# Mutating a minibinder against ribosomal RNA small subunit methyltransferase G

The target is ribosomal RNA small subunit methyltransferase G, a bacterial enzyme that methylates 16S ribosomal RNA.

Target sequence: MNRDRLARYLDELRSWARRTNLVGSTEDPALSRHVEDSLAAAPHLPEGARVADLGSGAGFPGIPLAVARPDLQLLLVEIRERRAHFLRHVVRTLDLPCEVGRQRIEDAPDRGFDFALLRAVAPPEASLKLAEPWVEPGGEIWLWAGPRADAPEPKAFIPLDSGGRILRFAR

Starting binder, a helical protein of 76 residues: MLDSLSREERLRRAYRELARKLRRIERRYRGDESRTAYIDKKAELLERLKSKYGITNTELFALYLRFAAAVRRARR

Folding the sequences together gives this model.
Amino acid sequence: MNRDRLARYLDELRSWARRTNLVGSTEDPALSRHVEDSLAAAPHLPEGARVADLGSGAGFPGIPLAVARPDLQLLLVEIRERRAHFLRHVVRTLDLPCEVGRQRIEDAPDRGFDFALLRAVAPPEASLKLAEPWVEPGGEIWLWAGPRADAPEPKAFIPLDSGGRILRFAR
Amino acid sequence: MLDSLSREERLRRAYRELARKLRRIERRYRGDESRTAYIDKKAELLERLKSKYGITNTELFALYLRFAAAVRRARR
């Protein structure tokens, strides 16, 4: 069940964060909010889409999406060894159908993705520049942003219950 | 009036409309590559359902999961 697997993910994240300083806040409301904000994208993604979570960090939005949408071809991109190790641990333990790539966002692959997702990686304009090589023409770049983010005009957005938005940009 | 309905009844009606209309969108765009038009149509429907039935993203996601599971079962 998706709720049970997400609870297990958060338990793993809390345990790991206490020992490794993996994330800034491990308070239950903050983590639950991050999960909910991640899942807001789930109904919107096409079936079987190739998705890259750039600078995945603790796994937001990628891990919640992998739990909710096992059909996605999801790659979690994270350069930092401890973070990538944690992500691989979660993927194995929860038997998630996604991959972890320990690499720099600047090193985009030859074959692009349908979507690139970014949360708290860089300021919005810089995030778009980093993400552009990752996405095939006709694909989209999605940025999780606060309610007053200083960003280029998106083509559309998905409102978050937290008050923020997922900003959608065409490639 | 939807305001007079229980939360349970609002969710039940939201699911029926979601399932019906999302099936139509999937049929219309079958064979089409994952395109902006498909994503835009889904987004329009999902936002309308949230507004019409007064439901949150979390509730909408639960309804979507139920729909997706039903589709997978029917494919077997």

The target's site centres on a largely nonpolar patch formed by Leu39, Ala42, Pro43, His44, Pro46 and Phe115, with charged residues around it. The binder faces it with its second and third helices. All structures here are computer models, and the effects on binding are predicted from them, not measured.

Each design is made from, and compared with, the running best, initially the starting binder.

## Design 1: Arg75 to Asn

Binder Arg75, on helix 3, forms a salt bridge with target Glu47. With Asn in place, predicted binding stays about level. Asn makes no lasting contact, so this bridge seems dispensable. The mutation is not kept.

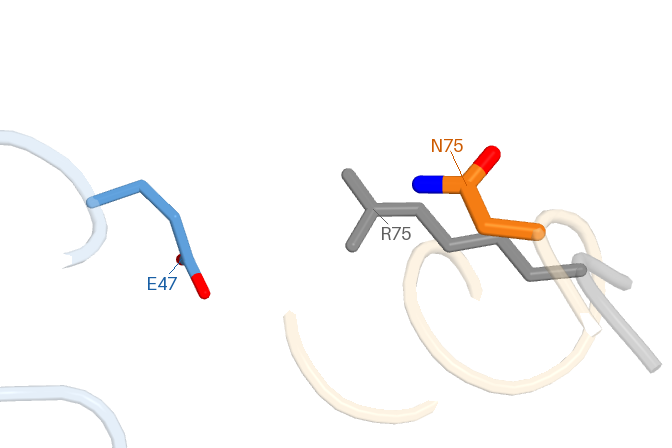
Arg75 to Asn near target Glu47, with the old side chain gray, the new one orange and target residues blue. Here and below, any dashes link polar atoms that lie close in one sampled model; the text counts only contacts that most of the models share.

## Design 2: Leu46 to Val and Tyr64 to Ile

Binder Leu46, on helix 2, rests against target Pro43 and His44, and binder Tyr64, on helix 3, meets the same proline. The computed verdict on the pair is greatly reduced binding. No reliable binding position emerges, and both are dropped. Smaller side chains may leave the proline poorly covered, though their separate effects are unknown.

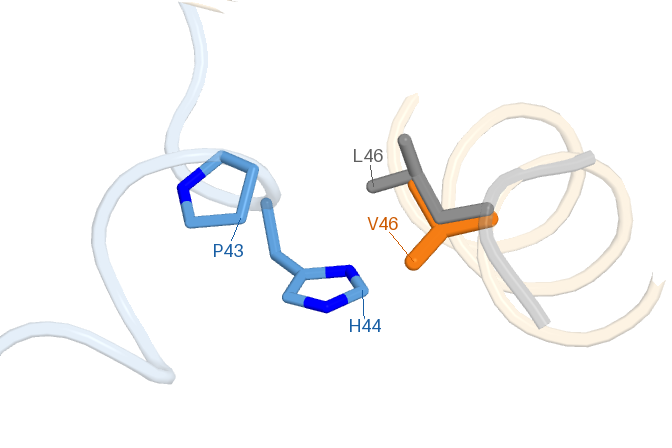
Leu46 to Val beside target Pro43 and His44.

## Design 3: Asn57 to Ser

Binder Asn57, on helix 3, touches target Ala40 and Asp161. It hydrogen bonds to the backbone of target Pro159 and, through its own backbone, to Asp161. With Ser, the binder's predicted hold loosens sharply. Its placement becomes uncertain, perhaps because Ser cannot span these partners. Asn stays.

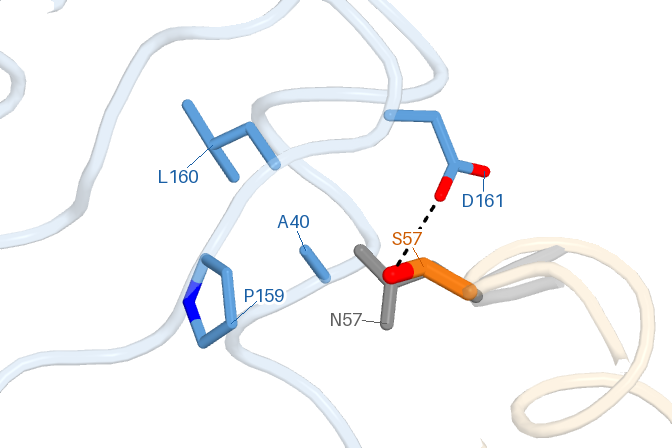
Asn57 to Ser among target Ala40, Pro159 and Asp161.

## Design 4: Ala43 to Met

Binder Ala43, on helix 2, grazes target His44 and Arg168. With Met in place, modelled binding hardly moves. Met lies against both, plus target Ala156 and Ile158, but the extra contact brings no evident benefit. Ala stays.

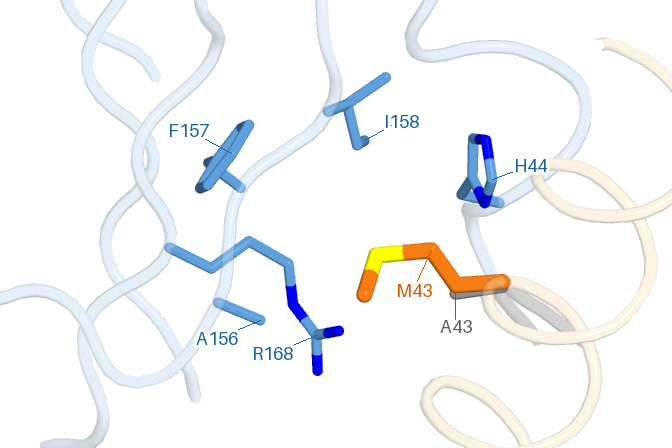
Ala43 to Met near target His44, Ala156, Ile158 and Arg168.

## Design 5: Ile39 to Val and Phe61 to Leu

Binder Ile39, on helix 2, contacts target Pro46 and Phe115. Binder Phe61, on helix 3, covers target Leu39, Ala42, Pro43 and Ala68. The predicted verdict is greatly improved binding, and this design becomes the running best.

Val keeps Ile's partners and adds target Trp142, while Leu retains target Leu39 and Pro43. Binder Arg35 now meets target Pro46, and binder Thr36 hydrogen bonds to the backbone of target Gly138. Smaller nonpolar side chains may let the helices seat better, but neither mutation can be credited alone.

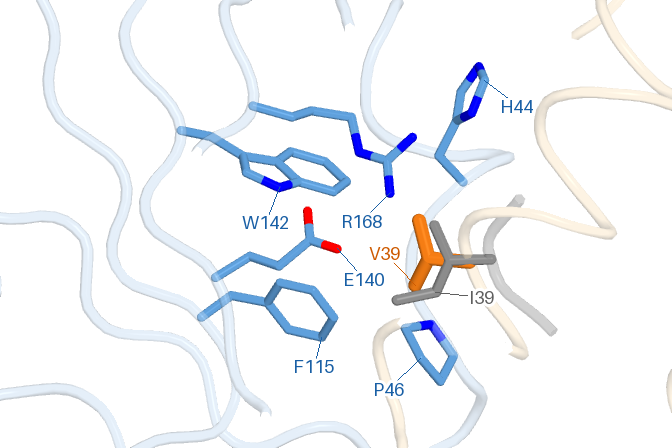
Ile39 to Val near target Pro46, Phe115 and Trp142.

## Design 6: Lys42 to Thr and Tyr64 to Ile

Binder Lys42, on helix 2, lies along target His44 and hydrogen bonds to the backbone of target Pro43 and Leu45. Binder Tyr64 touches that proline too. With both mutated, the computed hold loosens greatly, and the pair is discarded. No dependable arrangement is found. Thr is probably too short for those bonds, although losing Tyr may also matter.

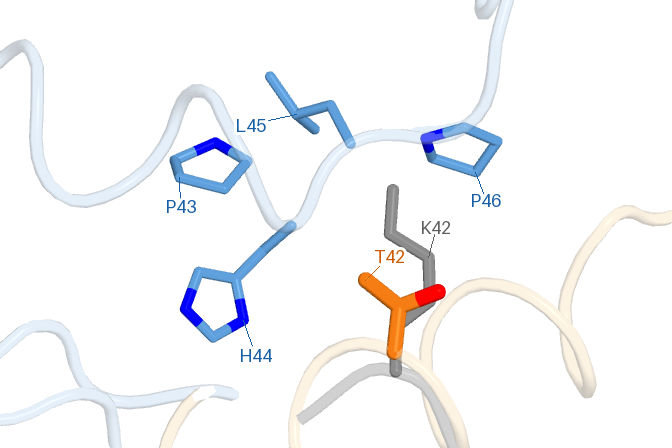
Lys42 to Thr, overlaid on the earlier pose, near target Pro43, His44 and Leu45.

## Design 7: Leu61 to Gly and Arg75 to Leu

Binder Leu61 sits against target Leu39 and Pro43, while binder Arg75 pairs with target Glu47. With Gly and Leu in place, predicted binding falls steeply. The binder has no clear placement, and neither mutation is kept. Since Arg75 was dispensable earlier, suspicion falls on Gly, which removes nonpolar surface and can destabilize a helix.

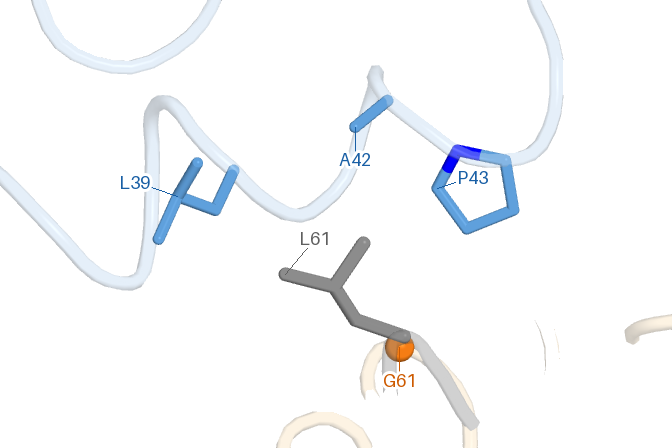
Leu61 to Gly, overlaid on the earlier pose, near target Leu39, Ala42 and Pro43.

## Design 8: Ala62 to Glu

Binder Ala62, on helix 3, has no consistent target partner. The modelled verdict on Glu is improved binding, and it joins the running best. Glu forms a salt bridge with target Arg3, a charge pairing that likely explains the gain.

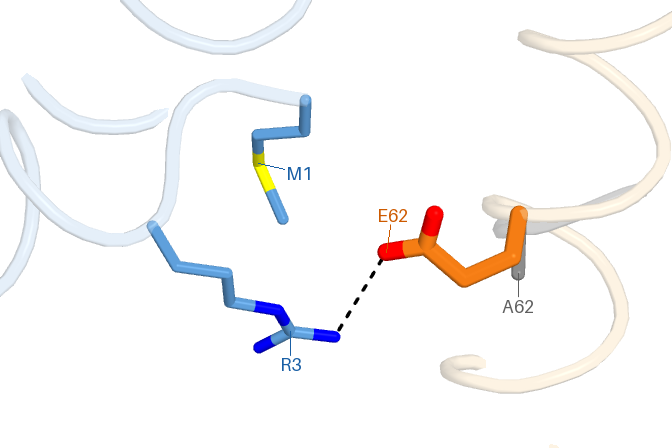
Ala62 to Glu near target Met1 and Arg3.

## Design 9: Asp40 to Leu and Lys42 to Ile

Binder Asp40, on helix 2, bridges to target Lys155 and Arg168, close to the like-charged target Glu140. Binder Lys42 bonds to the target backbone at Pro43 and Leu45. With both mutations, the predicted hold loosens severely. No credible pose results, and both are dropped. Nonpolar side chains can make neither kind of bond, which probably outweighs any relief of repulsion.

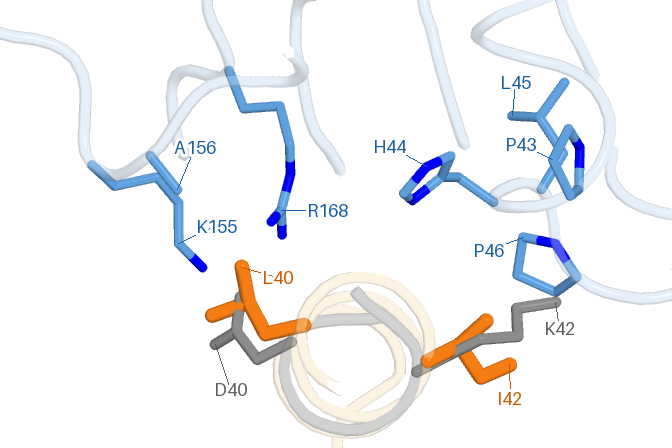
Asp40 to Leu and Lys42 to Ile, overlaid on the earlier pose, near target Pro43, Leu45, Lys155 and Arg168.

## Design 10: Arg35 to Gln and Leu46 to Tyr

On helix 2, binder Arg35 leans on target Pro46, and binder Leu46 on target Pro43 and His44. With Gln and Tyr in place, computed binding falls, so neither is kept.

Gln moves to target Asp114 and Phe115, hydrogen bonding to the former. Tyr keeps Leu's partners and adds a hydrogen bond to the backbone of target Pro43. Elsewhere, binder Glu47 leaves target Pro159, and binder Asn57 loses its backbone bond. The new bonds apparently do not compensate for the altered fit.

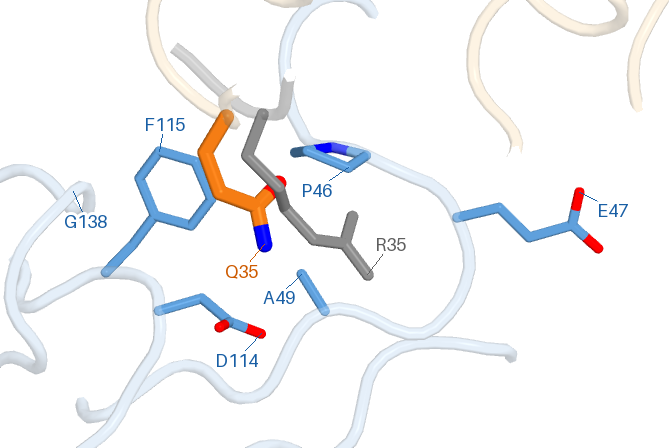
Arg35 to Gln near target Pro46, Asp114 and Phe115.

## Design 11: Asn57 to Ser

In the current running best, binder Asn57 still links target Ala40, Pro159 and Asp161. The predicted verdict on Ser is reduced binding, and Asn stays. Ser only brushes target Asp161, supporting the idea that it lacks the reach.

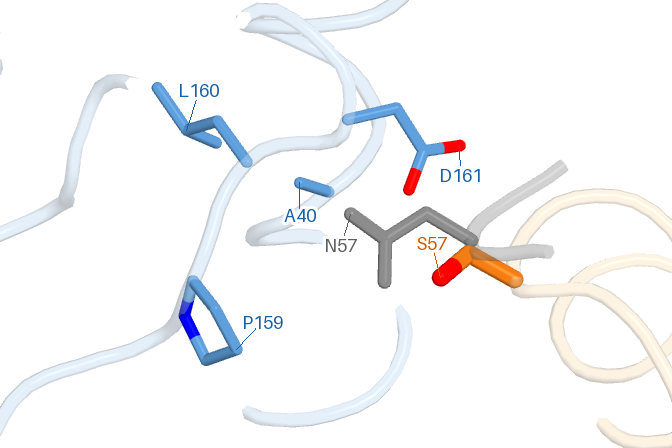
Asn57 to Ser beside target Ala40, Pro159 and Asp161.

## Design 12: Thr58 to Gly

Binder Thr58, on helix 3, lightly touches target Arg3, Glu36 and Asp161. With Gly, the modelled hold is essentially unchanged. Only a faint contact with Asp161 remains, suggesting that Thr contributes little. Gly is not adopted.

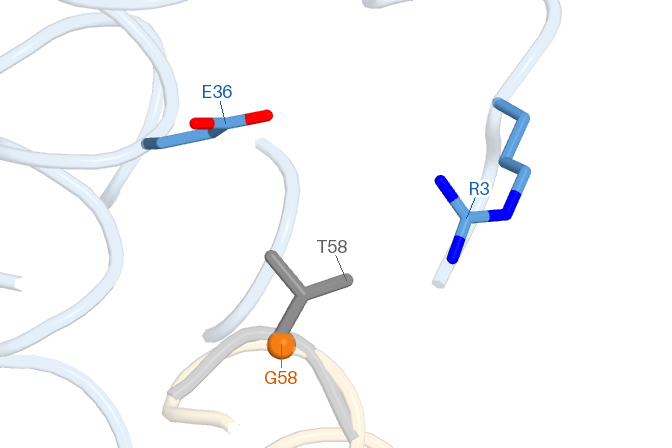
Thr58 to Gly near target Arg3 and Glu36.

## Design 13: Arg35 to Leu and Thr36 to Met

Binder Arg35 contacts target Pro46, while its neighbour Thr36 now skims target Gly138, Glu140, Lys155 and Arg168. With Leu and Met in place, predicted binding falls sharply, and both are dropped. Leu meets target Pro46 and Asp114, and Met meets target Glu140. These contacts do not explain the loss.

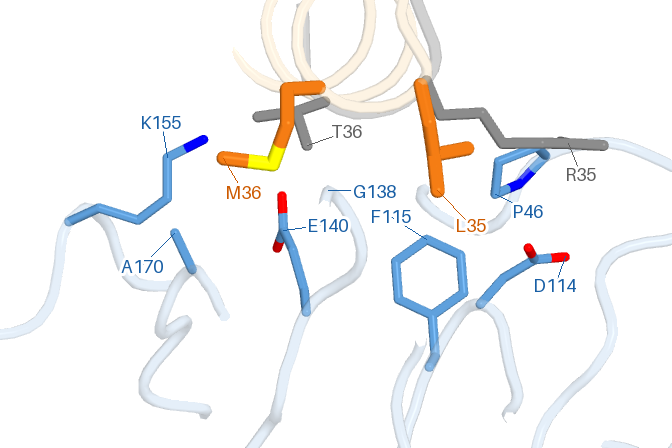
Arg35 to Leu and Thr36 to Met near target Pro46, Asp114 and Glu140.

## Design 14: Asn57 to Gln

Binder Asn57 fits between target Ala40, Pro159 and Asp161. The computed verdict on Gln is greatly reduced binding, so Asn stays. Gln preserves the hydrogen bond to Pro159 but loses the other contacts. Taken with Ser, this suggests that the position needs an amide of just Asn's length.

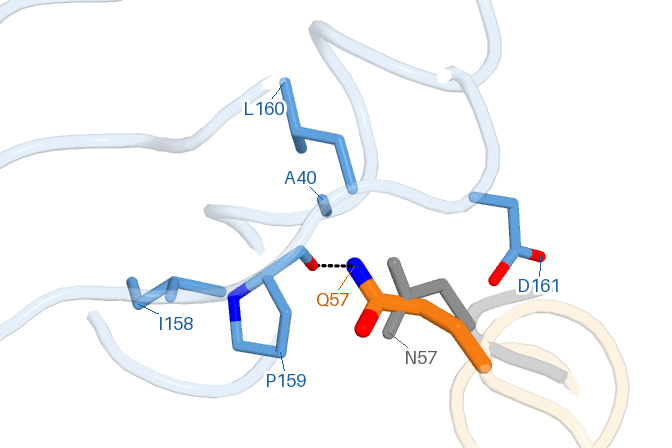
Asn57 to Gln among target Ala40, Pro159 and Asp161.

## Design 15: Arg35 to Asn

Binder Arg35 rests on target Pro46. With Asn, the predicted hold loosens greatly, and Arg stays. Asn finds no stable partner, and the binder shifts. Since designs carrying Gln or Leu here also fare worse, Arg's length and charge may both matter.

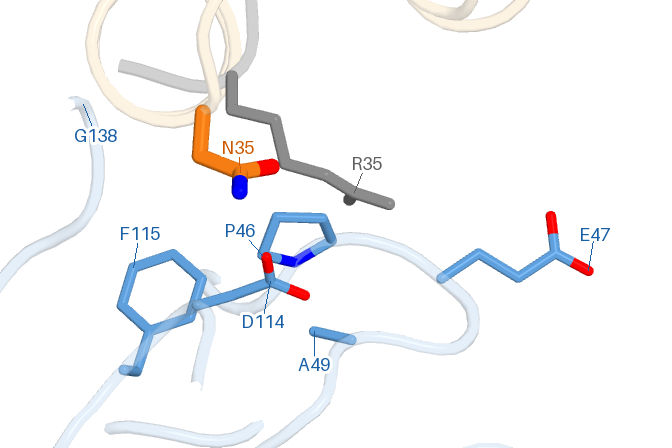
Arg35 to Asn near target Pro46, Asp114 and Phe115.

## Design 16: Lys50 to Gln

Binder Lys50, on helix 2, just reaches target Pro159 and Asp161. With Gln in place, computed binding stays about level, and Lys is retained. Gln makes no regular contact. Binder Leu60 and Leu61 gain contact with target Pro43, perhaps offsetting losses at binder Glu47 and the Asn57 backbone.

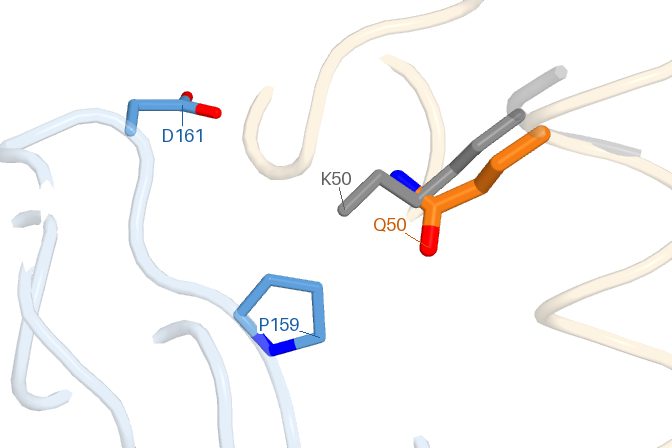
Lys50 to Gln near target Pro159 and Asp161.

## Design 17: Glu62 to Asn

Binder Glu62 pairs with target Arg3. The predicted verdict on Asn is reduced binding, so Glu stays. Neutral Asn scarcely meets the arginine, further evidence that the salt bridge helps.

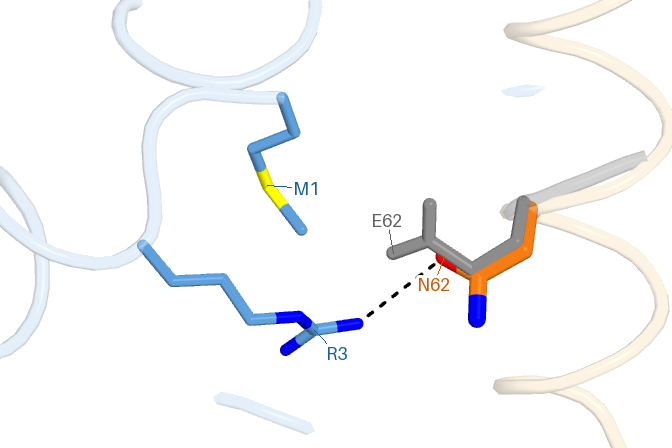
Glu62 to Asn near target Met1 and Arg3.

## Design 18: Thr58 to Ile and Ala68 to Arg

On helix 3, binder Thr58 grazes target Arg3, Glu36 and Asp161, and binder Ala68 has no persistent contact. With Ile and Arg, the modelled hold tightens, and both are kept.

Ile nestles against target Glu36 and Leu39, and Arg forms a salt bridge with target Glu47. Binder Lys50 also gains a bridge to target Asp161, and binder Leu61 adds contact with target Ala42 and Pro43. Packing and charge pairing may both contribute, but their shares cannot be separated.

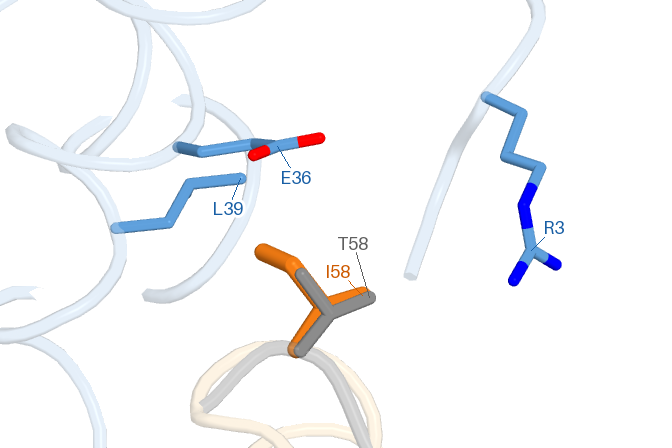
Thr58 to Ile near target Arg3, Glu36 and Leu39.

## The resulting binder

Design 18 is the overall best, predicted to bind far better than the start, with a confidently modelled interface. It carries Ile39 to Val, Thr58 to Ile, Phe61 to Leu, Ala62 to Glu and Ala68 to Arg.

Final sequence: MLDSLSREERLRRAYRELARKLRRIERRYRGDESRTAYVDKKAELLERLKSKYGITNIELLELYLRFRAAVRRARR

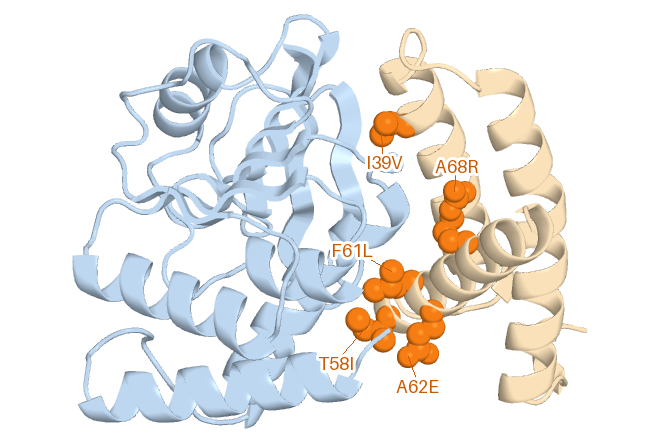
The final complex, with the target pale blue, the binder pale orange and side chains that differ from the start as orange spheres.

## What this target wants

The predictions favor nonpolar cover over target Leu39, Pro43, Pro46 and Phe115, supplied by binder Tyr38, Val39, Leu46, Ile58, Leu61 and Tyr64. Fit appears to matter more than bulk, since Val39 and Leu61 together outperform their larger predecessors.

They also favor polar side chains that reach the target's backbone: binder Asn57 most clearly, and probably Lys42, which is changed only alongside other residues.

Around the patch, they favor complementary charges. Binder Glu62 opposite target Arg3 has the most direct support. Binder Arg35 is also preferred, and ends up paired with target Asp114. Less certain are binder Asp40 with target Lys155 and Arg168, binder Lys50 with target Asp161, and binder Arg68 and Arg72 with target Glu47.

In the binder, the predictions argue against resizing Asn57, replacing Arg35 or neutralizing Glu62. Paired mutations also caution against Gly at 61, shrinking Leu46 and Tyr64 together, and making both Asp40 and Lys42 nonpolar.